Swapping residues on a nanobody against RlmH: what each mutation did at the interface

The surface this binder covers is a mixed one. Its middle is greasy, built from a helix and neighbouring strands, and its edges carry charged groups of both signs. The target is the ribosomal RNA large subunit methyltransferase H (RlmH) from Bacteria, an enzyme that methylates ribosomal RNA. The binder is a nanobody, a single antibody domain that makes most of its contacts through three loops, CDR1 to CDR3. Everything below, the structures as well as the effects on binding, was computed; none of it was measured in a lab.

The target sequence: MKIRLISIGRTEDDYIRIGAEHFIRQLRVYNPLEEIRIKGVKAGVREDVSKSLDLEGEKILKRLNPRDRVILLDRLGKGMTSEAFACFLDEALKAPVRSVSFVIGSAEGVSGSIRKRSDGILSLSKMTLTHELTRLLLLEQIYRGFTILRGKRYHR

The starting binder: QVQLQESGGGLVQPGGSLTLSCAASGYAGLMGAMGWFRQAPGKENEGVAAIKVPSGDTTYADSVKGRFTISRDNAKDTVYLRMNSLKPEDTAIYYCASIYSLSLSLSTVRYWGQGTQVTVSS

Predicted structure:
Amino acid sequence: MKIRLISIGRTEDDYIRIGAEHFIRQLRVYNPLEEIRIKGVKAGVREDVSKSLDLEGEKILKRLNPRDRVILLDRLGKGMTSEAFACFLDEALKAPVRSVSFVIGSAEGVSGSIRKRSDGILSLSKMTLTHELTRLLLLEQIYRGFTILRGKRYHR
Amino acid sequence: QVQLQESGGGLVQPGGSLTLSCAASGYAGLMGAMGWFRQAPGKENEGVAAIKVPSGDTTYADSVKGRFTISRDNAKDTVYLRMNSLKPEDTAIYYCASIYSLSLSLSTVRYWGQGTQVTVSS
Repeated sequence: MKIRLISIGRTEDDYIRIGAEHFIRQLRVYNPLEEIRIKGVKAGVREDVSKSLDLEGEKILKRLNPRDRVILLDRLGKGMTSEAFACFLDEALKAPVRSVSFVIGSAEGVSGSIRKRSDGILSLSKMTLTHELTRLLLLEQIYRGFTILRGKRYHR
Repeated sequence: QVQLQESGGGLVQPGGSLTLSCAASGYAGLMGAMGWFRQAPGKENEGVAAIKVPSGDTTYADSVKGRFTISRDNAKDTVYLRMNSLKPEDTAIYYCASIYSLSLSLSTVRYWGQGTQVTVSS
């Protein structure tokens, strides 16, 4: 079972890059994570950003298999405890699905087609986070989920 | 853990209406789709209706199209089955299910609820 993280954009800040690399490396001990970074589509500063989101959505959909479990990150999604998330990871990895693919859009979000494709929408916080902080936090929470499943003392 | 609890079953006359509810807990919102399945006495279990929770897309068995409506309330983690124009053939134990995809196949079911009896008799 593969865990994948599909995200729009690139990392500009060293503290995000170093932190993300740390958790991706730590996850190799439990369940390797494949990260897929997709270049964002620039739309300027207009309200008509939907065309850029649609193009980004097409790129994301090309990386997804119909049998994948797709989880979209959105602050308005479903929140849960780290323990509930660990249970989700354990269940999803035992399921007859090809992979669990987490999707993080650009700062402007994702297209309607990605929302329609999604099998769940996860919120890590009701607060607004940058997409790069969301990426870092998600990686930490996936790692934490595996430490919970293995009884490691990282989660207190 | 996903836990599913059905309610709303009962006895109803032919032509009557009934609404079933299914309350989901835990990480159920990340499970993709929810469905209703039923088992009539002496018959095989069959899919009735399914809904993809994030999008609201639905599918129905041919035998219930136009009479049954599946819907969801994501704020309450609840899925409903509104059953109109009920027939004696609809008599069954109705099960809520967490399912992998928008499908009525039994092979897609992850978790079953406890079931609720619906009886349609004159």

Binder residues are numbered straight along the chain, not by an antibody scheme. In the starting model, CDR1 covers the greasy middle: L30 sits against the target's I71, M80, F88, G120 and L122, and Y27 against M80, C87, F88 and E91. CDR2 lies over the stretch from K116 to I121, and CDR3 reaches E91, A95 and P96. Each round below changed one residue of the working design, meaning the best version so far.

The first round was M31G, in CDR1. M31 made only light contact with the target's E91 and D119. It is binding to the target that was assessed for the M31G variant, and it was predicted to bind less strongly than the working design, so M31 stayed. The model gave no trustworthy placement for G31, so there are no new contacts to read. A plausible reason is that glycine gives up the whole methionine side chain, and with it even that light contact.

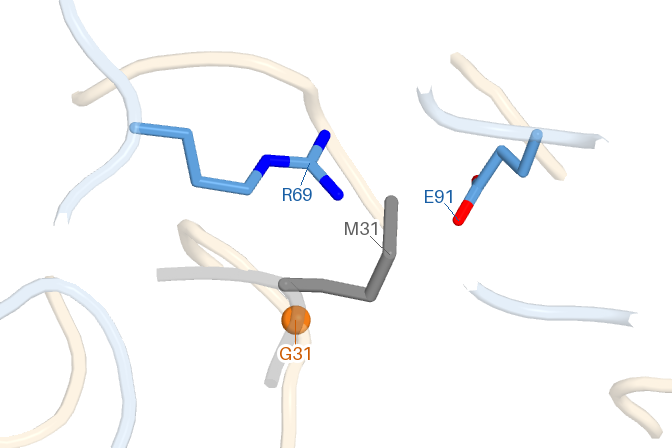
Close-up of M31G near the target's R69 and E91, with the old side chain in gray, the new one in orange and the target's residues in blue. Each close-up shows one of several predicted models, with close polar atoms joined by dashes; the text follows the consensus of the predictions, so the two can differ.

Next came K52I, in CDR2. K52 was busy: its side chain hydrogen-bonded to the backbone of the target's K116 and R117 and formed a salt bridge with D119, though it also sat near the like charge of R117. For the binder carrying K52I, the association with the target was predicted to be disfavored relative to the working design, and K52 was kept. Again the new residue had no reliable placement. Isoleucine has no charge and no polar side-chain group, so it can't replace either the salt bridge or the hydrogen bonds, which probably explains the loss.

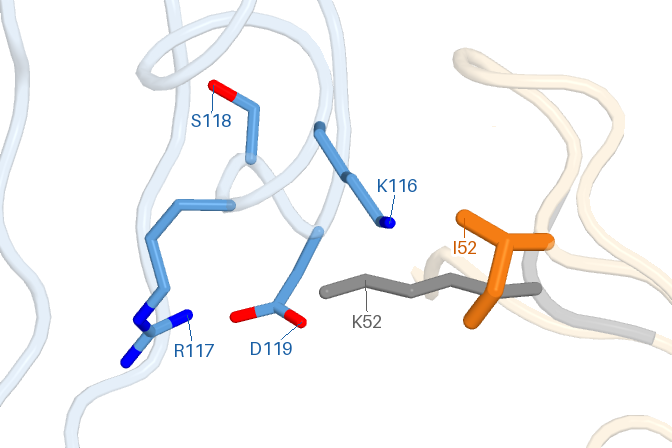
Close-up of K52I beside the target's K116, R117, S118 and D119.

R110N moved to CDR3. R110 formed a salt bridge with the target's E91, hydrogen-bonded to that residue's backbone and lay against it, with the like charge of R69 close by. For the R110N variant, the interface with the target was predicted to bind no differently, and the working design was left unchanged. N110 lost all of the E91 contacts and only grazed R69. That the prediction held level suggests the salt bridge was adding little overall, perhaps because the target's R69 repels the arginine while E91 attracts it.

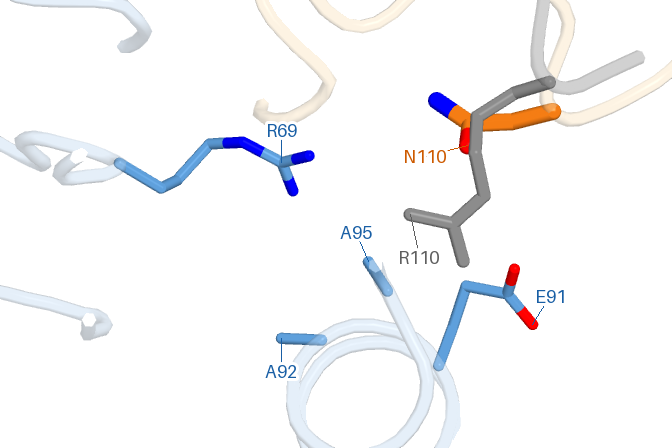
Close-up of R110N with the target's R69, E91, A92 and A95.

G32A went back to CDR1. G32 has no side chain; its contribution was a hydrogen bond between its own backbone and the backbone of the target's D119. If the binder undergoes G32A, its complex with the target was expected to form less readily, so the glycine stayed. A32 couldn't be placed with confidence. Alanine adds only a methyl group, but it also makes the backbone less flexible, and either could disturb a contact this close.

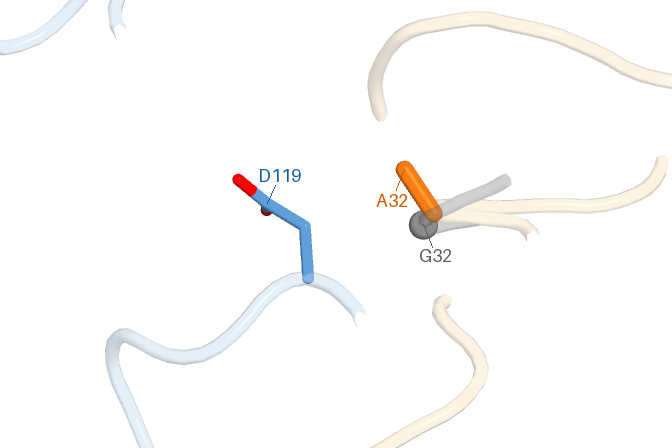
Close-up of G32A at the target's D119.

L30G targeted the CDR1 leucine in the greasy middle, which touched I71, M80, F88, G120 and L122 of the target. The binder carrying L30G was predicted to underperform the working design in binding the target, and by a large margin; L30 was retained. There was no dependable pose for G30. The likely cause is simple: glycine has no side chain to fill a space lined by the target's hydrophobic residues.

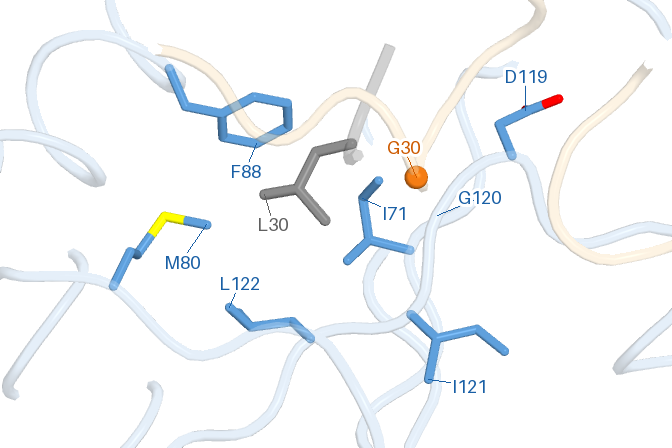
Close-up of L30G, laid onto the earlier design's pose, with the target's I71, M80, F88, D119, G120, I121 and L122.

Y27D was also in CDR1. The Y27 ring lay against the target's M80, C87, F88 and E91. The binder with Y27D was predicted to underperform the working design, and the tyrosine was kept. D27 had no placement worth interpreting. Aspartate swaps an aromatic ring for a negative charge, a poor match for greasy neighbours and for the target's E91, which is itself negative.

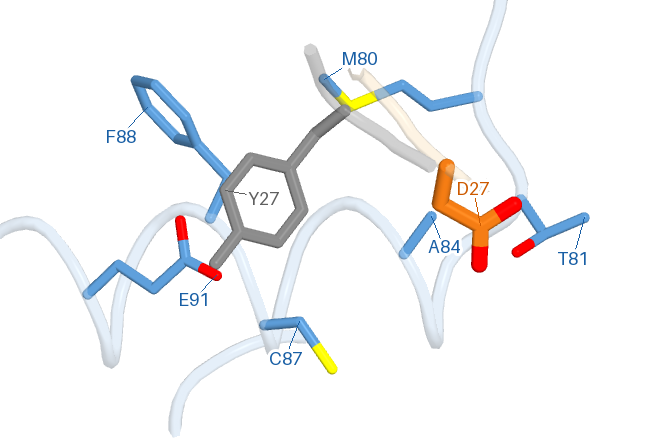
Close-up of Y27D with the target's M80, T81, A84, C87, F88 and E91.

P54V was a CDR2 mutation. P54 rested on the target's D119, G120 and I121. It is binding to the target that was assessed for the P54V variant, and it was predicted to bind far more strongly than the working design. V54 therefore became part of the working design. It kept all three of the old contacts and added S118, while M31 in CDR1 now settled against E91. Valine is a compact hydrophobic residue, which suits a neighbour like the target's I121, though the contact changes look modest for so large a predicted gain.

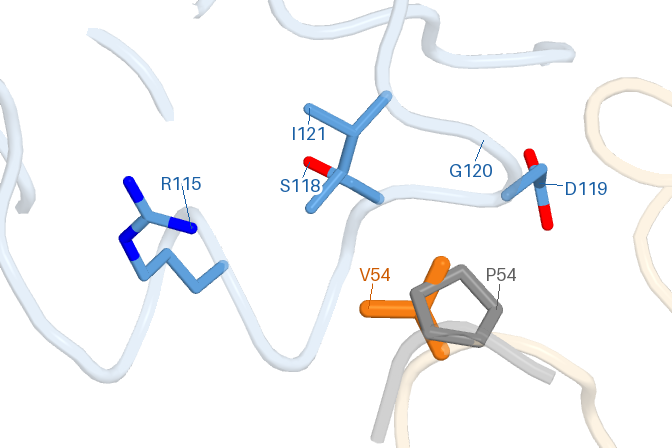
Close-up of P54V with the target's R115, S118, D119, G120 and I121.

L30P, made on the P54V design, returned to the same CDR1 leucine, still in contact with I71, M80, F88, G120 and L122 of the target. For the binder carrying L30P, the association with the target was predicted to be strongly disfavored relative to the working design, and L30 stayed. The model didn't settle on a pose for P30. Proline is hydrophobic too, so greasiness alone doesn't seem to be enough here; its rigid ring probably can't stand in for leucine's flexible chain.

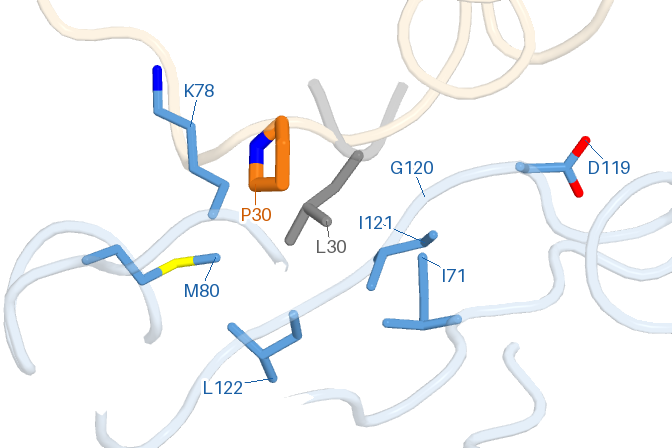
Close-up of L30P with the target's I71, K78, M80, D119, G120, I121 and L122.

S55N sat next door to V54 in CDR2. S55 lay against the target's K116. For the S55N variant, the interface with the target was predicted to bind far worse, so the serine was kept. N55 only grazed K116, and the backbone hydrogen bond between G32 and the target's D119 disappeared. Asparagine is polar like serine but larger, so a problem of fit is the likelier reading.

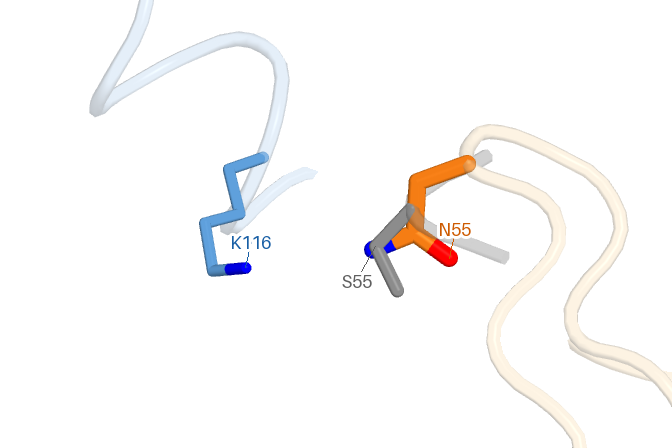
Close-up of S55N at the target's K116.

G29F put a large aromatic residue into CDR1, where G29 had only brushed the target's D119, G120 and I121. If the binder undergoes G29F, its complex with the target was expected to form more readily, and F29 joined V54 in the working design. The contacts don't explain this. F29 itself only skimmed D119 and G120. L30 gained I121 but lost I71, Y27 lost M80, and M31 lost E91. Any benefit may lie in how the phenylalanine shapes the loop, but that is a guess.

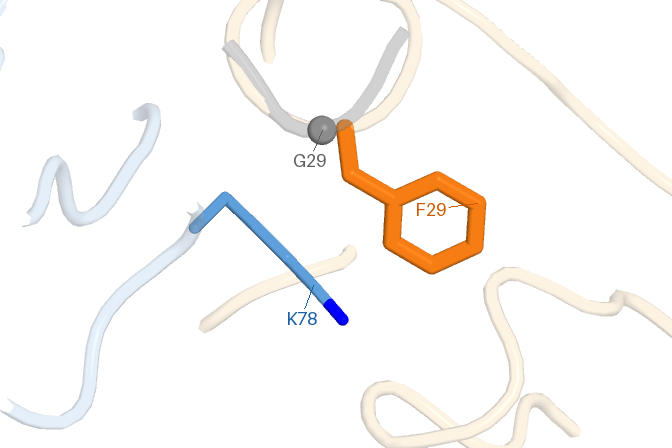
Close-up of G29F near the target's K78.

G32H came back to the CDR1 glycine, now in the design carrying both V54 and F29, and still joined backbone to backbone with the target's D119. The binder carrying G32H was predicted to underperform the working design by a wide margin in binding the target; the glycine stayed. Oddly, H32 kept that backbone bond and added a hydrogen bond and close contact with D119. More contacts did not mean better predicted binding, and the bulk of the ring in a tight spot is the probable cost.

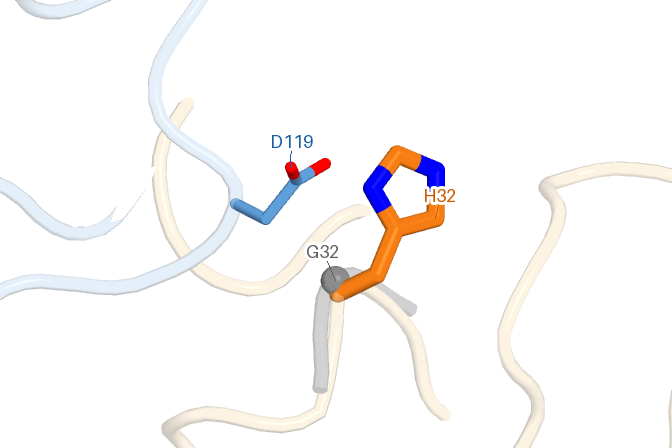
Close-up of G32H at the target's D119.

L30N was the next change to the central leucine, which by now touched M80, F88, G120, I121 and L122 of the target. The binder with L30N was predicted to underperform the working design, again by a large margin, and L30 was retained. N30 had no reliable pose. Asparagine is close to leucine in size but polar, so burying it among hydrophobic residues should be costly.

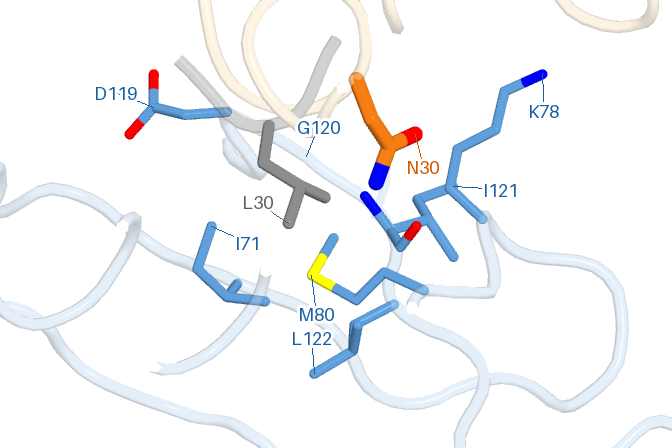
Close-up of L30N, laid onto the earlier design's pose, with the target's I71, K78, M80, D119, G120, I121 and L122.

G32Y placed a tyrosine at the same glycine, whose contact was still the backbone bond to the target's D119. It is binding to the target that was assessed for the G32Y variant, and it was predicted to bind far less strongly than the working design, so G32 held its place. Y32 lay against the target's R69 and hydrogen-bonded to E91, but the D119 bond was gone. L30 lost M80 and F88 and picked up the target's G77, while Y27 shifted onto M80 and hydrogen-bonded to E91. The large side chain seems to have pushed its neighbours out of place.

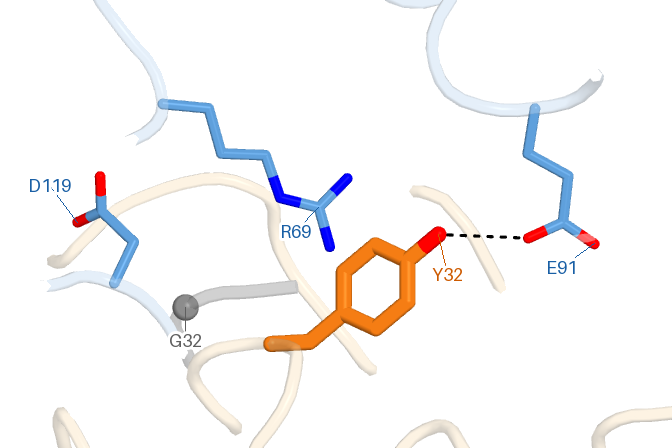
Close-up of G32Y with the target's R69, E91 and D119.

Y111L was in CDR3, where Y111 lay against the target's E91. For the binder carrying Y111L, the association with the target was predicted to be disfavored relative to the working design, and the tyrosine was kept. L111 held no lasting contact with the target, though Y27 gained M80 and M31 gained F88. Leucine lacks tyrosine's aromatic ring and hydroxyl group, and so has less to offer a charged residue like E91.

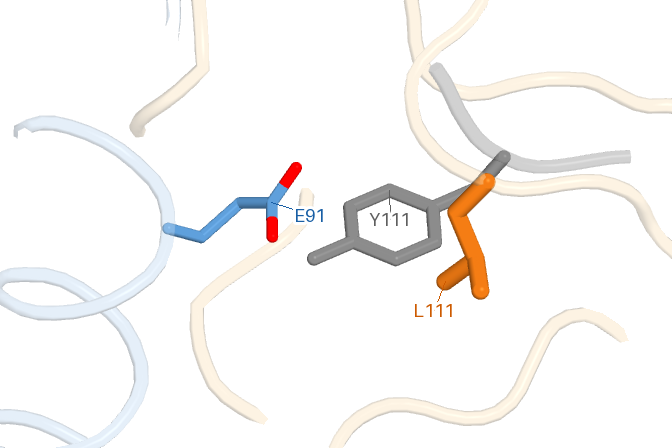
Close-up of Y111L at the target's E91.

G32R put a long, positive side chain at the CDR1 glycine, which was still bonded through its backbone to the target's D119. For the G32R variant, the interface with the target was predicted to bind worse, and the mutation was dropped. R32 did form a salt bridge with D119 and a hydrogen bond to the backbone of D68. But the glycine's backbone bond was lost, L30 let go of I121, and R32 sat near the like charge of the target's R117. M31 gained R69 and E91. The new attraction apparently didn't pay for the bulk and the disruption.

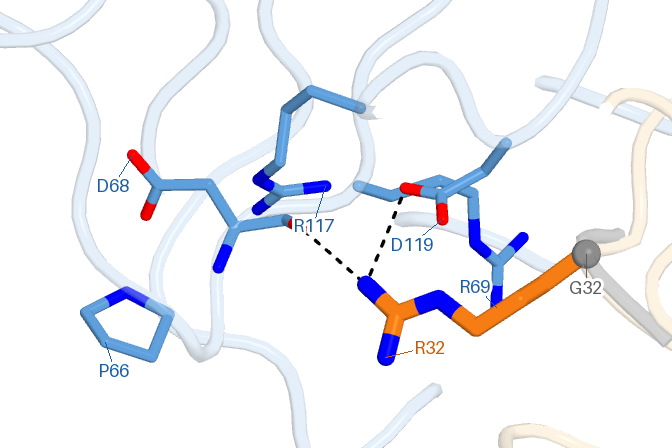
Close-up of G32R with the target's P66, D68, R69, R117 and D119.

That leaves the design with P54V and G29F as the best overall, predicted to bind far better than the starting binder: QVQLQESGGGLVQPGGSLTLSCAASGYAFLMGAMGWFRQAPGKENEGVAAIKVVSGDTTYADSVKGRFTISRDNAKDTVYLRMNSLKPEDTAIYYCASIYSLSLSLSTVRYWGQGTQVTVSS

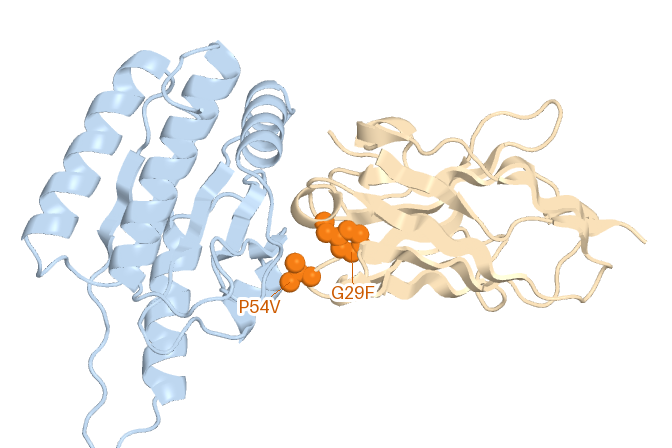
The whole final complex, with the target in pale blue, the binder in pale orange and the side chains that differ from the start as orange spheres.

So what does this target want from a binder? The predictions favor a leucine at position 30, over the greasy patch formed by the target's M80, F88, G120, I121 and L122; glycine, proline and asparagine all did far worse there. Y27 belongs beside it, against C87, F88 and E91, and an acid is best avoided at that spot. Position 32 favors glycine: alanine, histidine, tyrosine and arginine all lost ground, even when they made new contacts with D119 or E91. In CDR2, a small hydrophobic residue such as valine at 54 suits S118, G120 and I121, while 55 favors serine over the larger asparagine. At 52, lysine was favored over isoleucine in the starting design, although its contacts are not prominent in the final model. In CDR3, an aromatic at 111 is preferred next to E91, whereas R110 looks replaceable, at least by asparagine in the starting design. Y100 against A95 and P96, D57 with K116, and D77 with K78 also contribute to the final model, but were never varied. Phenylalanine at 29 is favored for reasons the contacts don't show, and methionine at 31 is modestly supported by a single comparison with glycine. The broader lesson is to fill the greasy middle with well-shaped hydrophobic side chains, keep the tight turn at 32 bare, and not to count an extra hydrogen bond or salt bridge as a gain if it disturbs the neighbours.